# Nanobody variants against a Thermoproteaceae nucleotidyl transferase domain protein

A tryptophan on a strand of the target marked this binding site, offering both an aromatic ring to pack against and a backbone open to hydrogen bonds. The target was a polymerase nucleotidyl transferase domain-containing protein from Thermoproteaceae, possibly a single domain of it. All structures and binding outcomes here were computed by prediction, not measured.

Target sequence: MYFRKTLLKMHSEIETWIKRLCEQGYTVVLFGSRARGEARIDSDWDVVVIGEEAPEPPPNDLAQVHYATPNEAEALVRDFNTIFIDAFYEGKLLCGNADLYSRLKKLAEATTRGLVKTKDGWMPASLPGK

Starting nanobody (VHH): QLQLVESGGGLVQAGGSLRLSCTASGSALMMGWFRQGPGKEREFVAKIYWSFGITYYVDSVKGRFTISRDNAKNTLYLQMNSLKSEDTAVYYCAAAMRDGGEVSLHWGKGTRVTVSS

A model of the two together, with the target as the first chain:
Amino acid sequence: MYFRKTLLKMHSEIETWIKRLCEQGYTVVLFGSRARGEARIDSDWDVVVIGEEAPEPPPNDLAQVHYATPNEAEALVRDFNTIFIDAFYEGKLLCGNADLYSRLKKLAEATTRGLVKTKDGWMPASLPGK
Amino acid sequence: QLQLVESGGGLVQAGGSLRLSCTASGSALMMGWFRQGPGKEREFVAKIYWSFGITYYVDSVKGRFTISRDNAKNTLYLQMNSLKSEDTAVYYCAAAMRDGGEVSLHWGKGTRVTVSS
């Protein structure tokens, strides 16, 4: 458990780290509760980082980081990796390659066609009793 | 056409275990188990996303039930441990199939599980 002052410092550290990744040319996508506007102060930072090499690790454990190359990210979305699906379905581009982001977002929309996101993950829209 | 065949249901004492199987005639995007108890609506139990094996469970079965798959046999399993009388239901295998841009949902005929006290 973290005190509020510690959480605010952890947030600042994560924002600084993201800024460095952006300056290094990575594509960075925020998803999860923070991207949906539902985050609490103690909520994780759910982040996808796309680039040709793995980024430096996050500064603290409040960040949940998912790395892929551009080709790996495309395959993860196409093959229904739910972390990458969520990232491009609900995510917000923080920096990087906007064309790549748009293409992956369209792919996530195509891959999730006929599905709805529920508390139990993605489900067919035709399920009774949603 | 996709066909789902369940097996493994039966009568078991509380605290006991059963393993359900579901064999599919084709591949799916995801597969899972639903159940319908006496006088209740069909409810979600567990599912697995086929490609990466990511799983979800309803809270009431977490830690007791394990969903798994055998890709070579196109077979879905539900290992049910520490069974309770509340687990008594007809258990249905379900599969979500993608054909082009559409998702269709397919159901098995069900297998009955009865947990006696």

Numbering is sequential along each chain and follows no antibody scheme. At the start, the tryptophan, target W122, formed backbone hydrogen bonds with binder K47 and Y49. Binder S51 and F52 lay against the region around target D79, while binder R98 and V103 reached the stretch from target T111 to L115.

## K47S

With serine at binder position 47, the nanobody was expected to be a much weaker binder than the start. The lysine had hydrogen-bonded to the backbone of target D120 and W122 and rested against M123. Serine was probably too short to reach that backbone, and the variant could not be placed reliably.

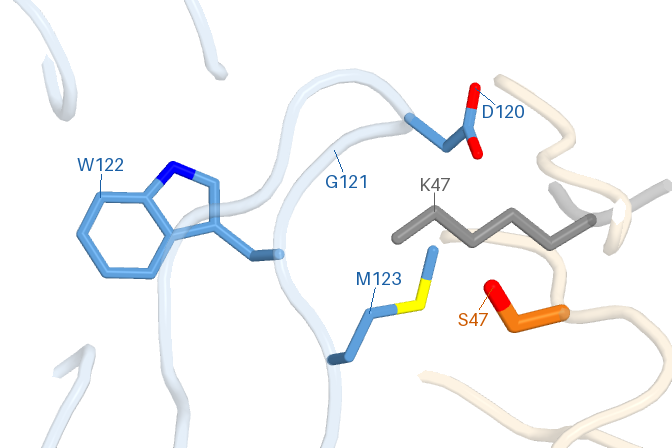
K47S beside target D120, G121, W122 and M123, with the old side chain in gray, the new one in orange and target residues in blue. Here and below, any dashes link polar atoms that lie close in one sampled model; only those that persist from model to model count as bonds in the text.

## Y49N

The Y49N variant was also expected to be a far weaker binder. Binder Y49 had packed against target F80, T82 and W122, besides bonding to the W122 backbone. Asparagine gave no dependable binding mode, perhaps because a small polar amide suited this largely aromatic patch poorly.

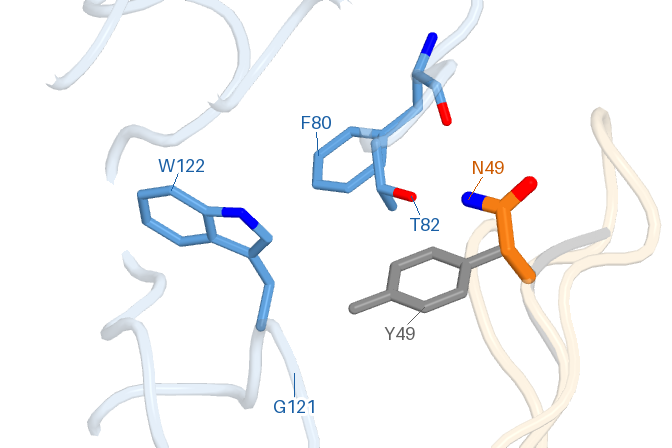
Y49N laid onto the earlier pose, with target F80, T82, G121 and W122.

## M30Y

Swapping binder M30 for tyrosine was expected to make a much weaker binder. The flexible methionine had touched target L115. A rigid, wider ring may not have fitted there, though the variant's placement was too uncertain to show a clash.

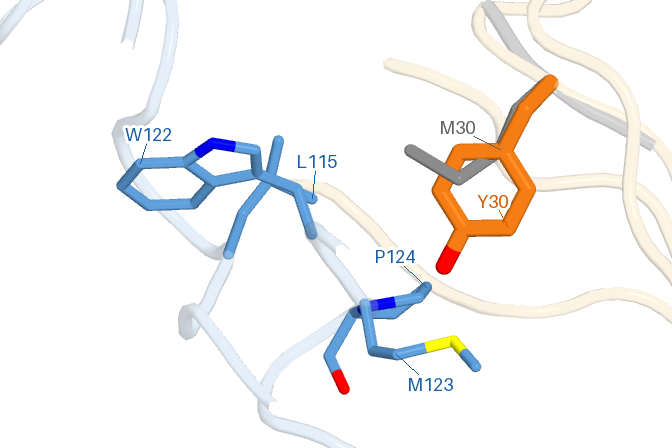
M30Y overlaid on the earlier pose, near target L115, W122, M123 and P124.

## K47R

The conservative swap K47R was expected to give a weaker binder. Arginine kept the bonds to the backbone of target D120 and W122 and the packing against M123, and binder M30 even gained a contact with target F80. The contacts therefore did not explain the decline.

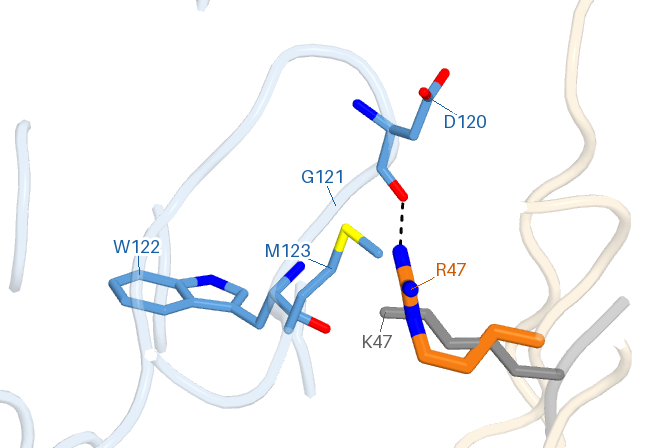
K47R with target D120, G121, W122 and M123.

## S51D

A far weaker binder was expected from S51D. Binder S51 had lain against target D79 and hydrogen-bonded to its backbone. The swap would put one negative charge beside another, and repulsion plausibly explained why no clear complex emerged.

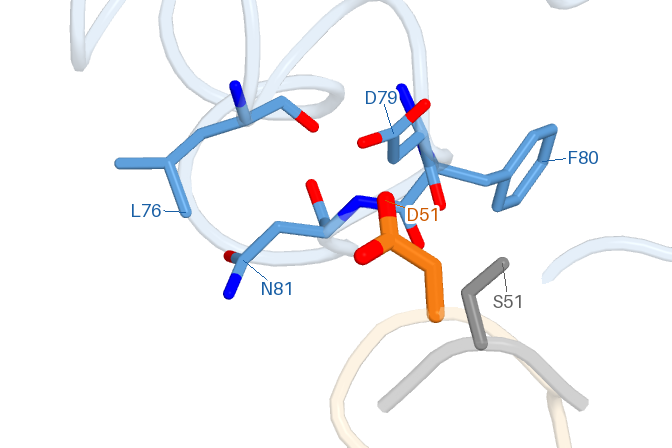
S51D set on the earlier pose, beside target L76, D79, F80 and N81.

## Y49L

Leucine at position 49 was expected to yield a much weaker binder than the start. It retained hydrophobic character but lacked the ring and hydroxyl of the tyrosine that had engaged target F80, T82 and W122. The variant found no reliable placement, which suggested that hydrophobicity alone was not enough here.

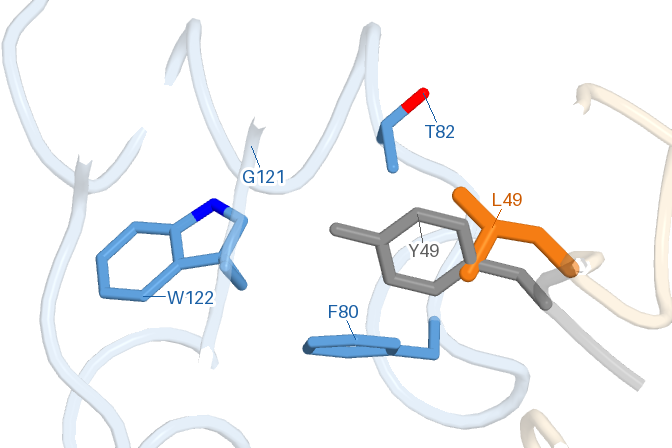
Y49L with target F80, T82, G121 and W122.

## A96P

The A96P variant was expected to be a far weaker binder. Binder A96 had only grazed target P124, so there was little direct contact to lose, yet the docking became uncertain. Proline restricts the backbone and removes an amide hydrogen, and it may have distorted the loop carrying binder R98 and V103.

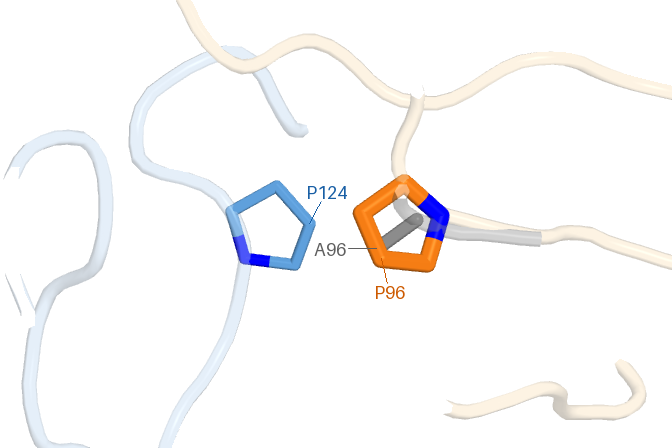
A96P superimposed on the earlier pose, next to target P124.

## F52L

Replacing binder F52 with leucine was expected to produce a weaker binder. The phenyl ring had spanned target L76, D79, F80 and N81, whereas leucine reached only D79 and N81. The lost partners were the hydrophobic ones, so the broad ring probably buried nonpolar surface that leucine left uncovered.

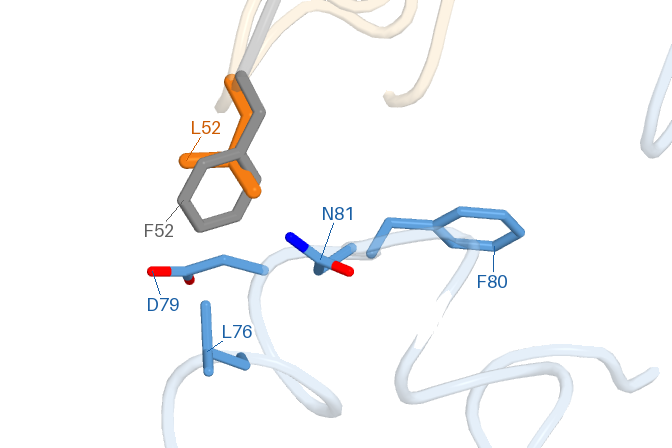
F52L against target L76, D79, F80 and N81.

## K47I

With K47I, the design was expected to be a weaker binder, and its position on the target was unresolved. An isoleucine side chain cannot donate the hydrogen bonds that lysine made to the backbone of target D120 and W122. Together with the serine and arginine results, this suggested that both lysine's reach and its compact charged tip mattered.

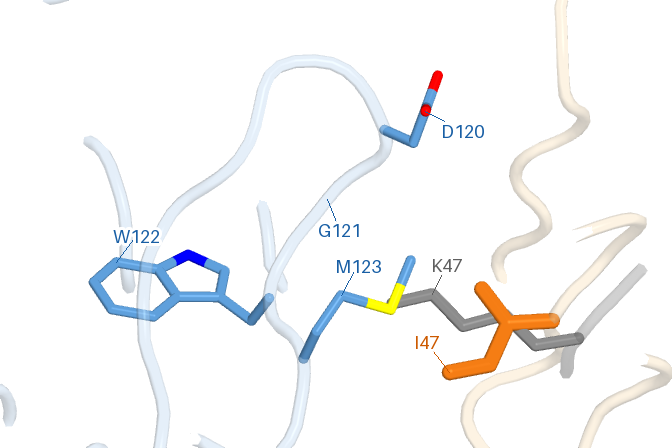
K47I near target D120, G121, W122 and M123.

## R98Y

Tyrosine in place of binder R98 was expected to make a much weaker binder. Arginine had hydrogen-bonded to the backbone of target T111 and R113 and leaned on T111, near the end of a helix. Exposed carbonyls in such places suit a flexible, positive donor. Tyrosine probably could not fill that role, and no trustworthy arrangement was found.

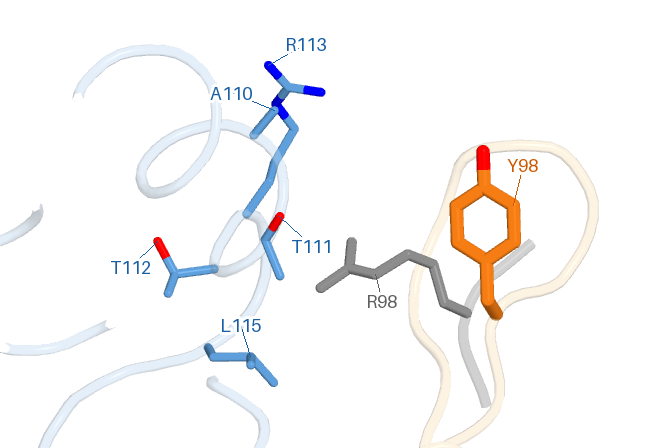
R98Y laid onto the earlier pose, with target A110, T111, T112, R113 and L115.

## S51N

The S51N variant was expected to be a stronger binder than the start, and it became the best design so far. Asparagine kept the hydrogen bond to the backbone of target D79 but no longer packed against that residue. Elsewhere, binder L29 gained a contact with target L115.

Asparagine and aspartate are nearly the same size, so the contrast with S51D pointed to charge as the earlier problem. Why asparagine surpassed serine was less clear, although the added L29 contact may have contributed.

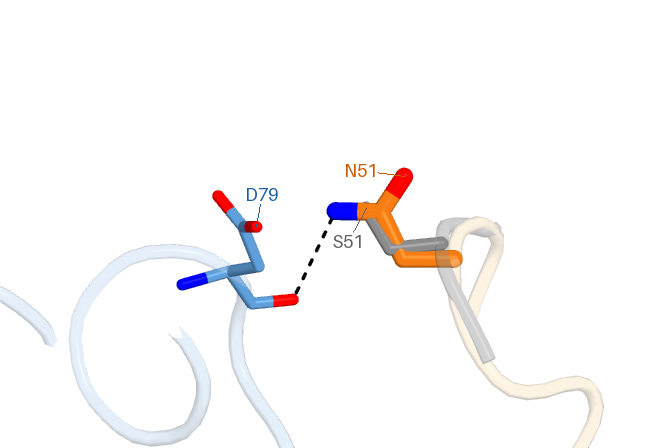
S51N beside target D79.

## Y49V

Added to S51N, Y49V was expected to give a stronger binder, and it was carried forward. Valine kept the contact with target F80 but gave up T82 and W122, including the backbone hydrogen bond. The nanobody shifted on the target: binder L29 met target D79, binder M30 met F80 and binder F34 met M123. Binder L29 and M30 both left target L115, and M30 also left W122.

A compact, beta-branched side chain may have allowed a fit that leucine and asparagine did not. Those swaps were made with serine at binder position 51, however, so side-chain shape could not be separated from the change of background.

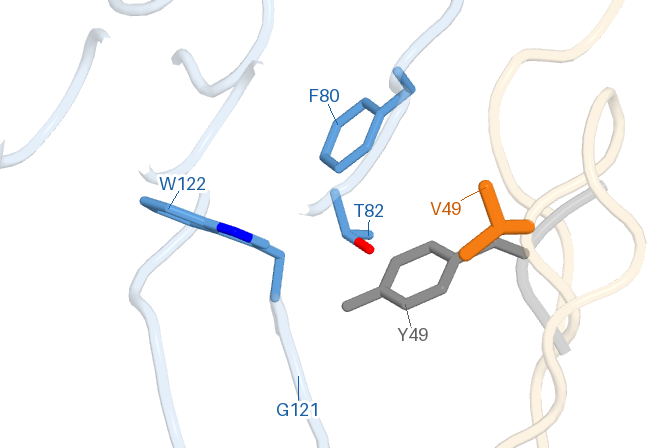
Y49V with target F80, T82, G121 and W122.

## V103I

Isoleucine at position 103 was expected to make a stronger binder than S51N+Y49V, and S51N+Y49V+V103I became the best design so far. In the preceding design, binder V103 had only brushed target A110 and T111. Isoleucine settled against target G114, L115 and P124, the patch that valine had occupied at the start.

The nanobody moved again, bringing binder V49 to target T82 and binder I54 to target N81 and I83. Binder L29 lost target D79, and binder F34 lost M123 and P124. The extra carbon plausibly filled the nonpolar patch better, though some benefit may have come from the wider rearrangement.

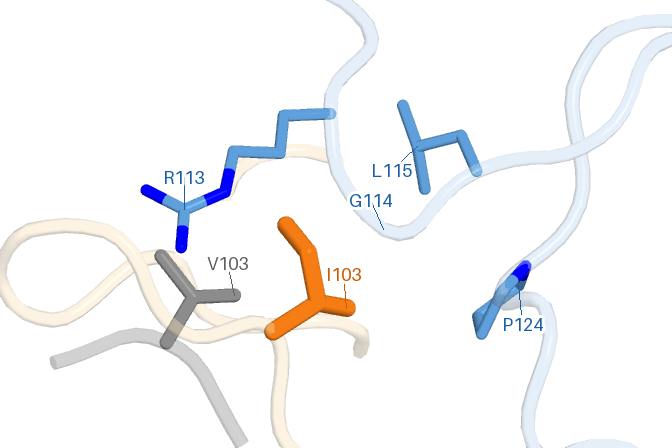
V103I with the old binder laid onto the new pose, showing target R113, G114, L115 and P124.

## F52N

Against the best design so far, F52N was expected to be a far weaker binder. Binder F52 had still covered target L76, D79, F80 and N81, and with asparagine the complex was poorly defined. As with leucine, the likely cost was the loss of a broad hydrophobic face, here compounded by a polar replacement.

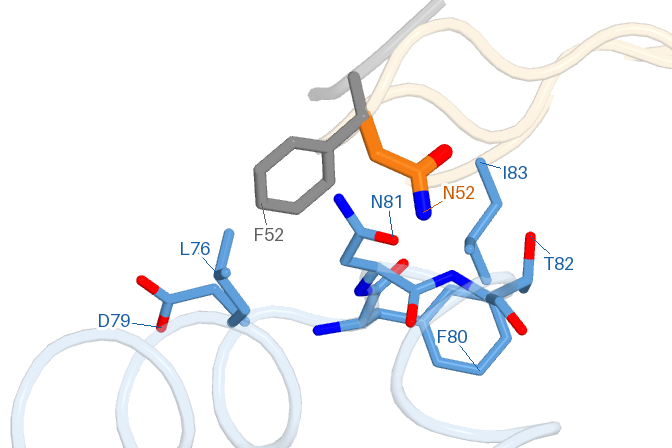
F52N overlaid on the earlier pose, with target L76, D79, F80, N81, T82 and I83.

## D99R

The charge reversal D99R was expected to produce a much weaker binder. Binder D99 had made no consistent contact with the target, so lost contacts could not account for the result or for the variant's uncertain placement. The aspartate may have supported its own loop, or a new positive charge beside binder R98 may have disturbed it.

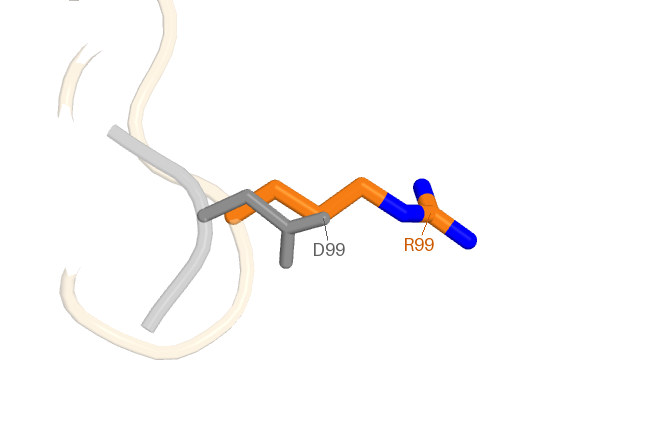
D99R set on the earlier pose, with no target residue close enough to be drawn.

## R98Y on S51N+Y49V+V103I

In this background, R98Y was again expected to give a far weaker binder. Arginine's hydrogen bonding had by then narrowed to the backbone of target T111, yet tyrosine still left the nanobody without a convincing position. The preference for arginine over tyrosine thus appeared to survive the shifts at the interface.

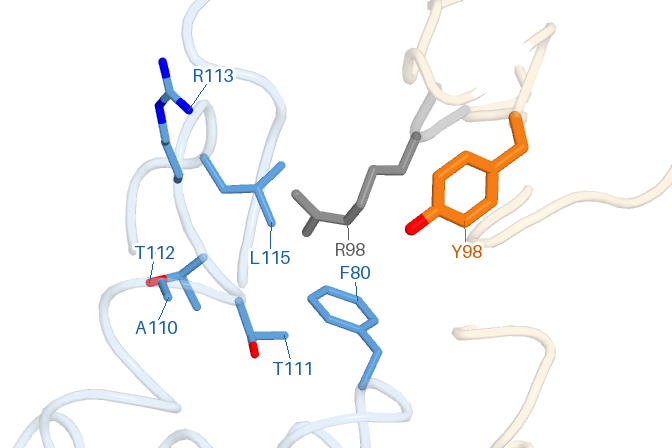
R98Y superimposed on the earlier pose, near target F80, A110, T111, T112, R113 and L115.

## Y56T

A weaker binder was expected when threonine replaced binder Y56. The tyrosine had bridged separate parts of the target, hydrogen-bonding to T82 while lying against D120 and G121. Threonine retained only D120, its hydroxyl presumably sitting too close to the backbone to reach T82.

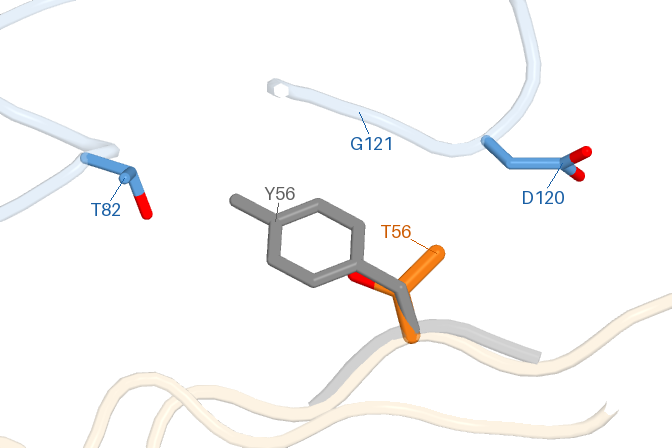
Y56T with target T82, D120 and G121.

## Y56L

The Y56L variant was likewise expected to be a weaker binder than the best design so far. Leucine touched target D120 but lost G121 and the bond to T82. Binder F34 gained target M123, while binder M30 lost target F80. Neither a short polar side chain nor an aliphatic one matched tyrosine, suggesting that ring and hydroxyl worked together.

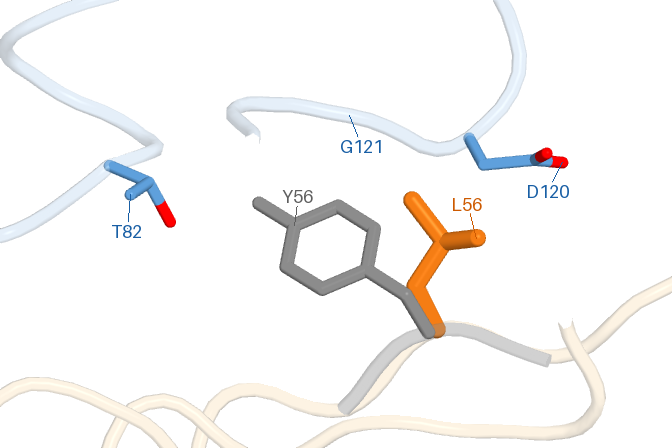
Y56L beside target T82, D120 and G121.

## S51N+Y49V+V103I

The best design overall carried S51N+Y49V+V103I. It was expected to be a much stronger binder than the start, and its interface was predicted with confidence.

Final sequence: QLQLVESGGGLVQAGGSLRLSCTASGSALMMGWFRQGPGKEREFVAKIVWNFGITYYVDSVKGRFTISRDNAKNTLYLQMNSLKSEDTAVYYCAAAMRDGGEISLHWGKGTRVTVSS

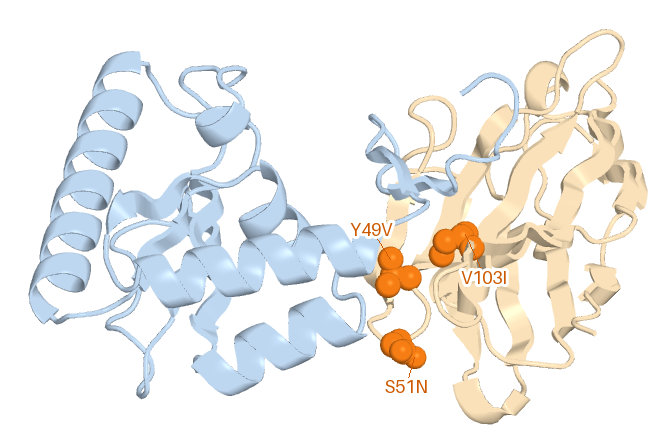
The whole final complex, with the target in pale blue, the binder in pale orange and the S51N+Y49V+V103I side chains as orange spheres.

## What this target wanted from a binder

The predictions favored long, positive hydrogen-bond donors facing the target's backbone: lysine at binder position 47 for D120 and W122, and arginine at 98 for T111. They also favored aromatic rings, with phenylalanine at 52 covering target L76 and D79 to N81, and tyrosine at 56 linking target T82 to D120 and G121.

Elsewhere they favored neutral asparagine at binder position 51 and, alongside it, valine at 49 against target F80 and T82, plus isoleucine at 103 against G114, L115 and P124. Binder L29, F34, F44, I54, L105 and W107 supplied further packing but were never varied.

The predictions argued against a negative charge at binder position 51, tyrosine for M30 or R98, proline at 96 and arginine at 99. Smaller residues at 52 and 56 were disfavored too, as were leucine and asparagine at 49 in the starting background and every tested replacement for K47, even arginine.